Side-chain substitutions in a minibinder against an actinomycete acyltransferase

An arginine stands out from a patch of leucines and other nonpolar residues on the target, a phospholipid/glycerol acyltransferase domain-containing protein from Actinomycetes. Its long side chain offers both a hydrocarbon stem for packing and a charged tip for hydrogen bonding.

Target sequence: MRRVHPVLDRIFRLAYRVTVLGQAQLPTSGPVILVANHSGVLDGPLVASLCPRVPHFLVKQELYAGLVGRLLTALGQIPVDRSTGDRRALAAAREVLDAGECVGVFPEGTRGAGEVESIQQGAAWLALQSGATVVPVACRGTRPAGRGAGALPRPRARILVAFGEPFVVRPGTRDDGRPLPGRERLRDATLQVHQRLRDHVAATPPR

Starting minibinder, 70 residues in three helices: SLFDDLEKLGEDLIELVAEKAKNPEKFEKLQAEWLAKMAAVDEKVKGSNADPEDVVEAFLKGVEKGLAKQ

This arginine, target R70, initially lies against binder V45, P52, V55 and V56. All structures and changes in binding described here are computational predictions, not experimental observations. Each candidate is built from, and compared with, the best design so far, called the template.

(1) Under E64->G, predicted binding to the target is worse. In the template, E64 of binder helix 3 forms a salt bridge with target R3, whereas the candidate cannot be placed reliably. Glycine removes the charge and tends to destabilize helices, and either effect could account for the decline. E64 stays.

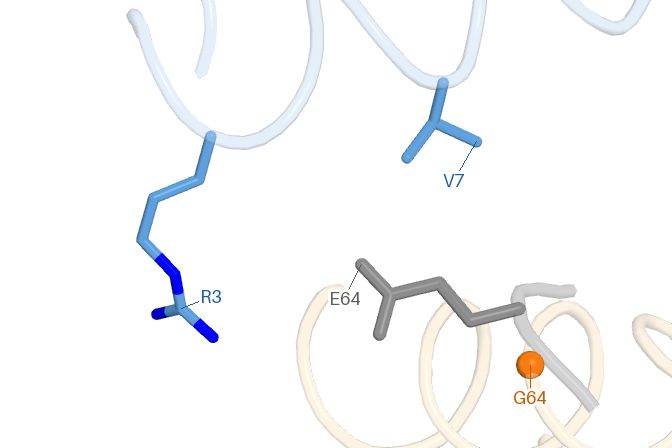
The E64->G substitution beside target R3 and V7, with the old side chain in gray, the new residue in orange and target residues in blue. Here and below, any dashes link polar atoms that lie close in one sampled model; a bond that most other predictions lack is treated as absent in the text.

(2) Following E53->V, the target is expected to be bound less well than by the template. E53, on binder helix 3, has no consistent target contact, and the candidate's position is uncertain, so contacts do not explain the result. Valine's lower helix propensity may contribute. The substitution is dropped.

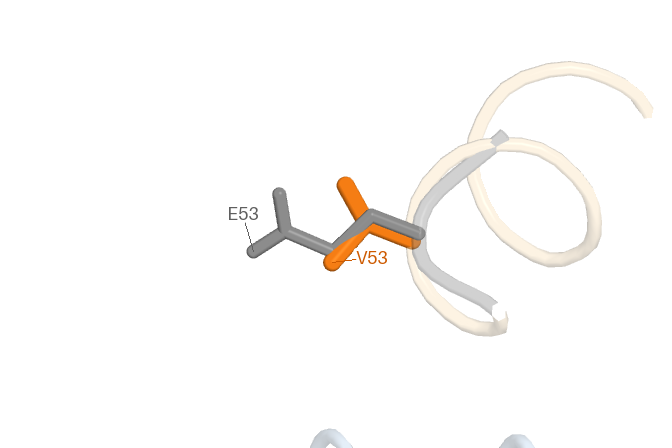
The E53->V substitution, with no target residue near enough to be drawn.

(3) V55->L is computed to be unfavorable for binding. The valine, on binder helix 3, rests against target R70, and no dependable complex emerges with leucine. The space beside the arginine may be too tight for a longer side chain. The template keeps V55.

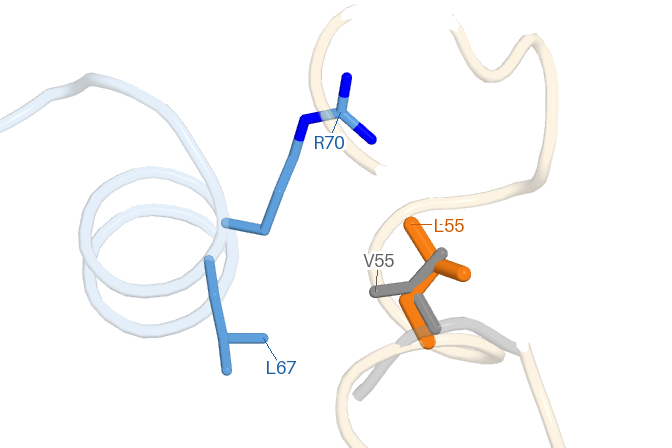
The V55->L substitution with target L67 and R70.

(4) If I14->V and D42->N are introduced together, modelled binding stays about the same. On binder helix 1, I14 packs against target I11, while the shorter valine only grazes target L14. On helix 2, asparagine preserves the aspartate's contact with target G66 and its hydrogen bond to the backbone of target L67, suggesting that this bond needs no charge. The template is unchanged.

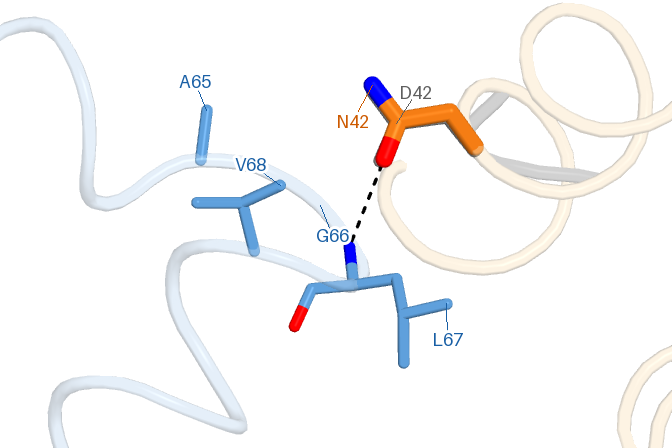
The D42->N substitution with target A65, G66, L67 and V68.

(5) The M38->F candidate's predicted affinity for the target increases. Methionine at this helix 2 position makes no persistent contact, but phenylalanine reaches target L67 and V68. A rigid ring plausibly covers these nonpolar side chains better than flexible methionine can. This candidate becomes the template.

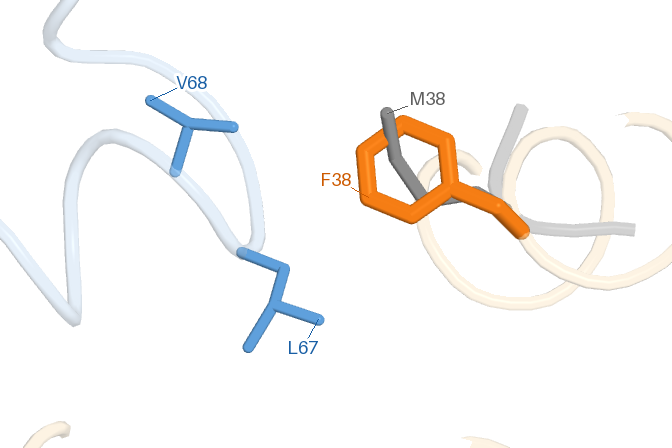
The M38->F substitution with target L67 and V68.

(6) Under L6->F, computed binding is far worse. L6 of binder helix 1 touches target L67, and its replacement leaves no well-defined complex. With binder F38 already against the same leucine, another ring may crowd the interface or disturb the binder's own packing. L6 is retained.

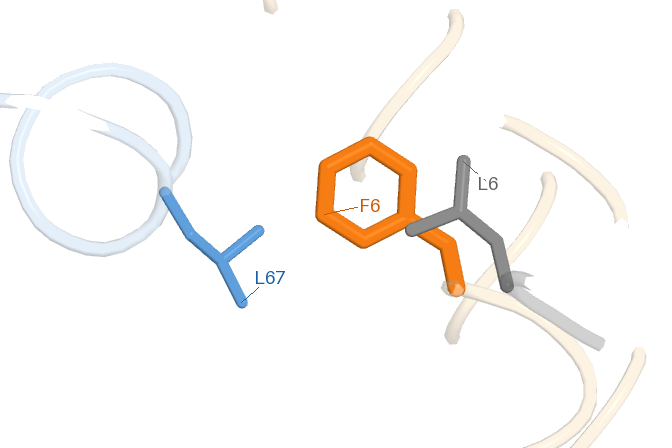
The L6->F substitution with target L67.

(7) Following K61->H, the target is predicted to be bound about as well as by the template. Lysine and histidine at this helix 3 position both merely brush target R3, as befits a residue on the edge of the interface. The template keeps K61.

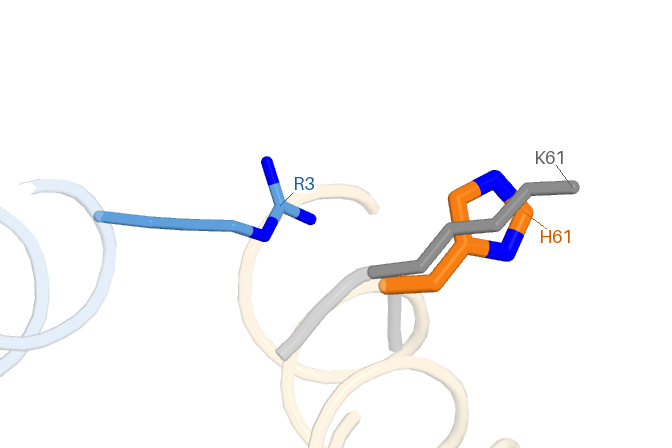
The K61->H substitution with target R3.

(8) L60->Y together with K61->A is predicted to be strongly unfavorable. In the template, binder L60 lies against target V4 and binder K61 scarcely reaches target R3; the candidate's contacts cannot be assigned with confidence. The earlier tolerance of histidine at 61 casts suspicion on the bulkier, more polar tyrosine, but neither substitution is tested alone. Both are discarded.

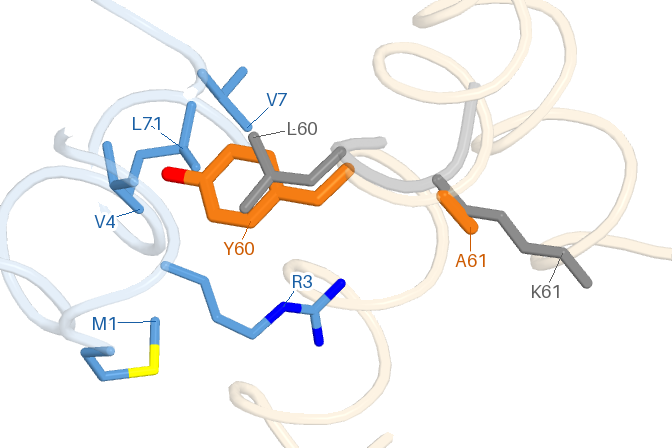
The L60->Y and K61->A substitutions with target M1, R3, V4, V7 and L71.

(9) If V45->W is introduced, binding is expected to weaken greatly. V45 of binder helix 2 fits against target G66 and R70, while the tryptophan candidate finds no convincing placement. Glycine lets a partner come close to the target backbone, probably leaving too little room for an indole ring. V45 remains.

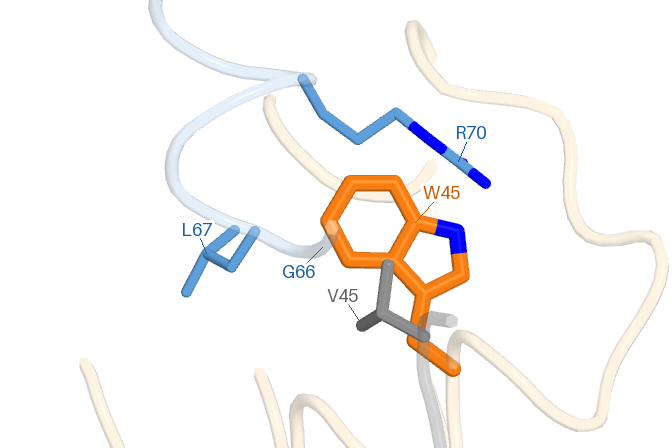
The V45->W candidate laid onto the template's pose, with target G66, L67 and R70.

(10) The V17->W candidate's modelled affinity decreases. V17 of binder helix 1 meets target L14 and A15, and how the candidate would sit is unresolved. Tryptophan is also hydrophobic, so its size is the likelier difficulty against this helical surface. The template stands.

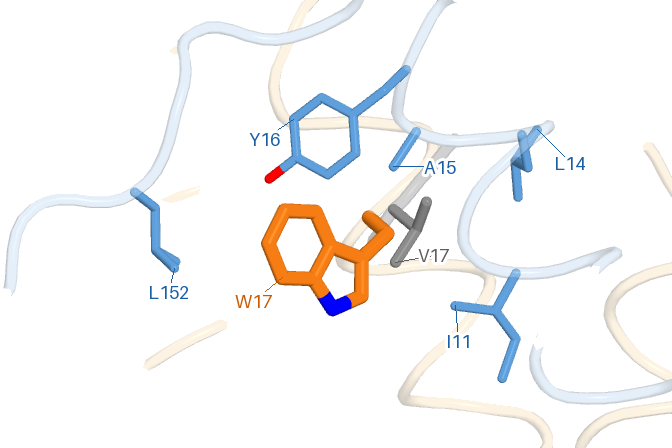
The V17->W substitution with target I11, L14, A15, Y16 and L152.

(11) Under I14->V and V56->A, predicted binding is better. Binder position 14 again exchanges packing against target I11 for a glancing contact with target L14. On helix 3, V56 lies against target R70, L71 and A74, whereas alanine touches target M1. Elsewhere, the backbone of binder S48 gains a hydrogen bond to target R70, and binder P52 and E53 reach target T73 and A74, respectively. The smaller residue at 56 may let this region settle closer, although no candidate isolates its effect. Both substitutions enter the template.

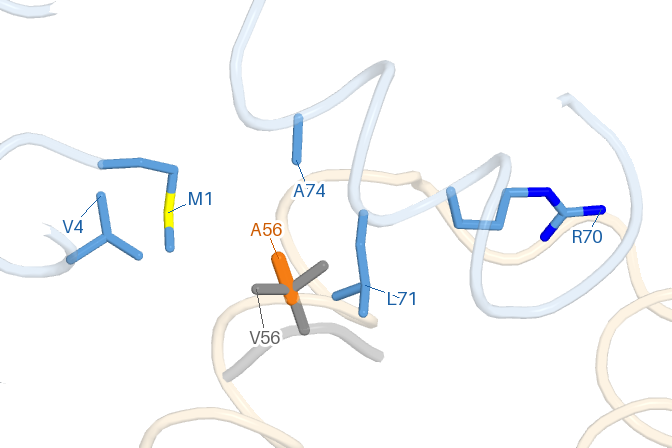
The V56->A substitution with target M1, V4, R70, L71 and A74.

(12) Following V63->L, the target is expected to be bound better than by the template. Either residue at this helix 3 position contacts target V7 and I11, but with leucine present, binder V14 also reaches target I11 and binder L60 meets target R3. Leucine's extra length and preference for helices may improve the fit along this nonpolar face. L63 is carried forward.

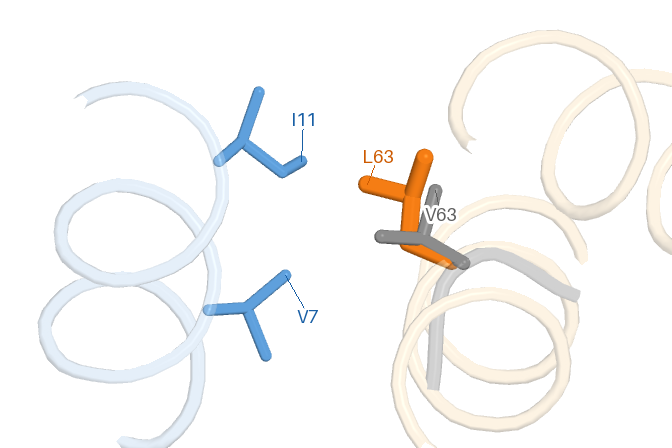
The V63->L substitution with target V7 and I11.

(13) L67->W in the binder is computed to be highly unfavorable. The leucine, on helix 3, packs against target V7, R10 and I11, and its backbone hydrogen-bonds to R10. The candidate adopts a different pose, in which tryptophan touches the target's own L67. The ring presumably cannot be accommodated in the original arrangement, and the template keeps leucine.

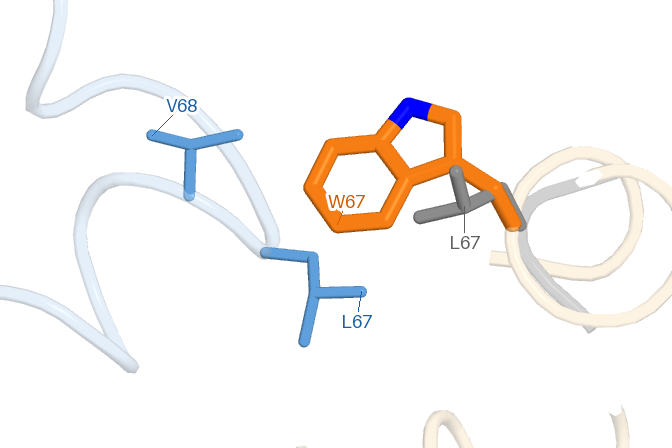
The binder's L67->W substitution with target L67 and V68, the old binder laid onto the new pose.

(14) If E53->W is introduced, predicted binding weakens sharply. Binder E53 now touches target A74, and tryptophan does the same. Farther away, binder K20 gains a hydrogen bond to the backbone of target P153, while binder E64 loses its packing against target R3. These changes hint at a shift across the interface but do not readily explain so large a loss. E53 stays.

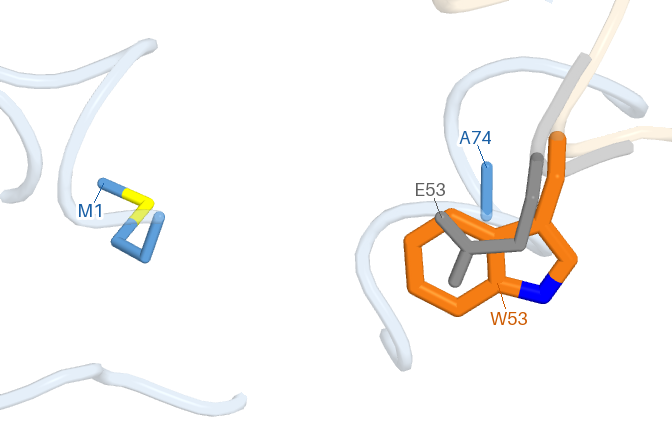
The E53->W substitution with target M1 and A74.

(15) The K20->S candidate's computed affinity increases. Both lysine and serine at this helix 1 position contact P155 in a target loop, and with serine present, binder P24 also packs against that proline. Removing a long, positive side chain near target R156 may allow a closer approach to the loop. The substitution is kept.

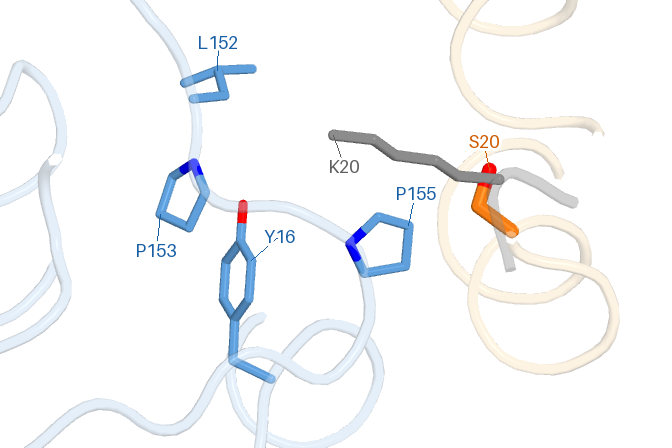
The K20->S substitution with target Y16, L152, P153 and P155.

The best design overall is candidate 15, which carries I14->V, K20->S, M38->F, V56->A and V63->L. It is predicted to bind far better than the starting design, and its interface is modelled with confidence.

Final sequence: SLFDDLEKLGEDLVELVAESAKNPEKFEKLQAEWLAKFAAVDEKVKGSNADPEDVAEAFLKGLEKGLAKQ

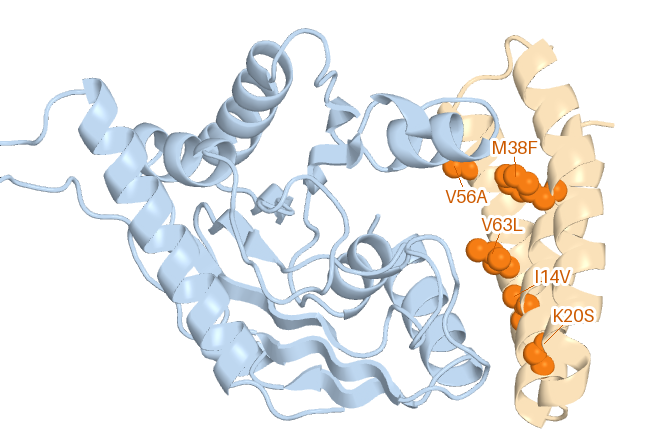
The final complex, with the target in pale blue, the binder in pale orange and side chains that differ from the start as orange spheres.

The predictions favor a closely fitted nonpolar surface supported by polar anchors. Around target G66, L67 and V68, the binder does best with phenylalanine at 38, leucine at 6 and a compact valine at 45, while aspartate or asparagine at 42 supplies a hydrogen bond. Target R70 is held by the binder's backbone at 45, 48 and 50 and flanked by binder P52 and V55. Alanine at nearby position 56 is favored, at least alongside valine at 14.

Along the target helix from R3 to A15, the predictions favor aliphatic binder residues, with leucines at 60, 63 and 67 and valine at 17. Binder glutamates at 57 and 64 pair with target R3, and serine at 20 suits the loop around target P155 better than lysine. They disfavor glycine at 64, valine or tryptophan at 53, and added bulk at 6, 17, 45, 55, 67 and possibly 60. The only added aromatic ring that improves predicted binding replaces a residue that was not yet in steady contact with the target.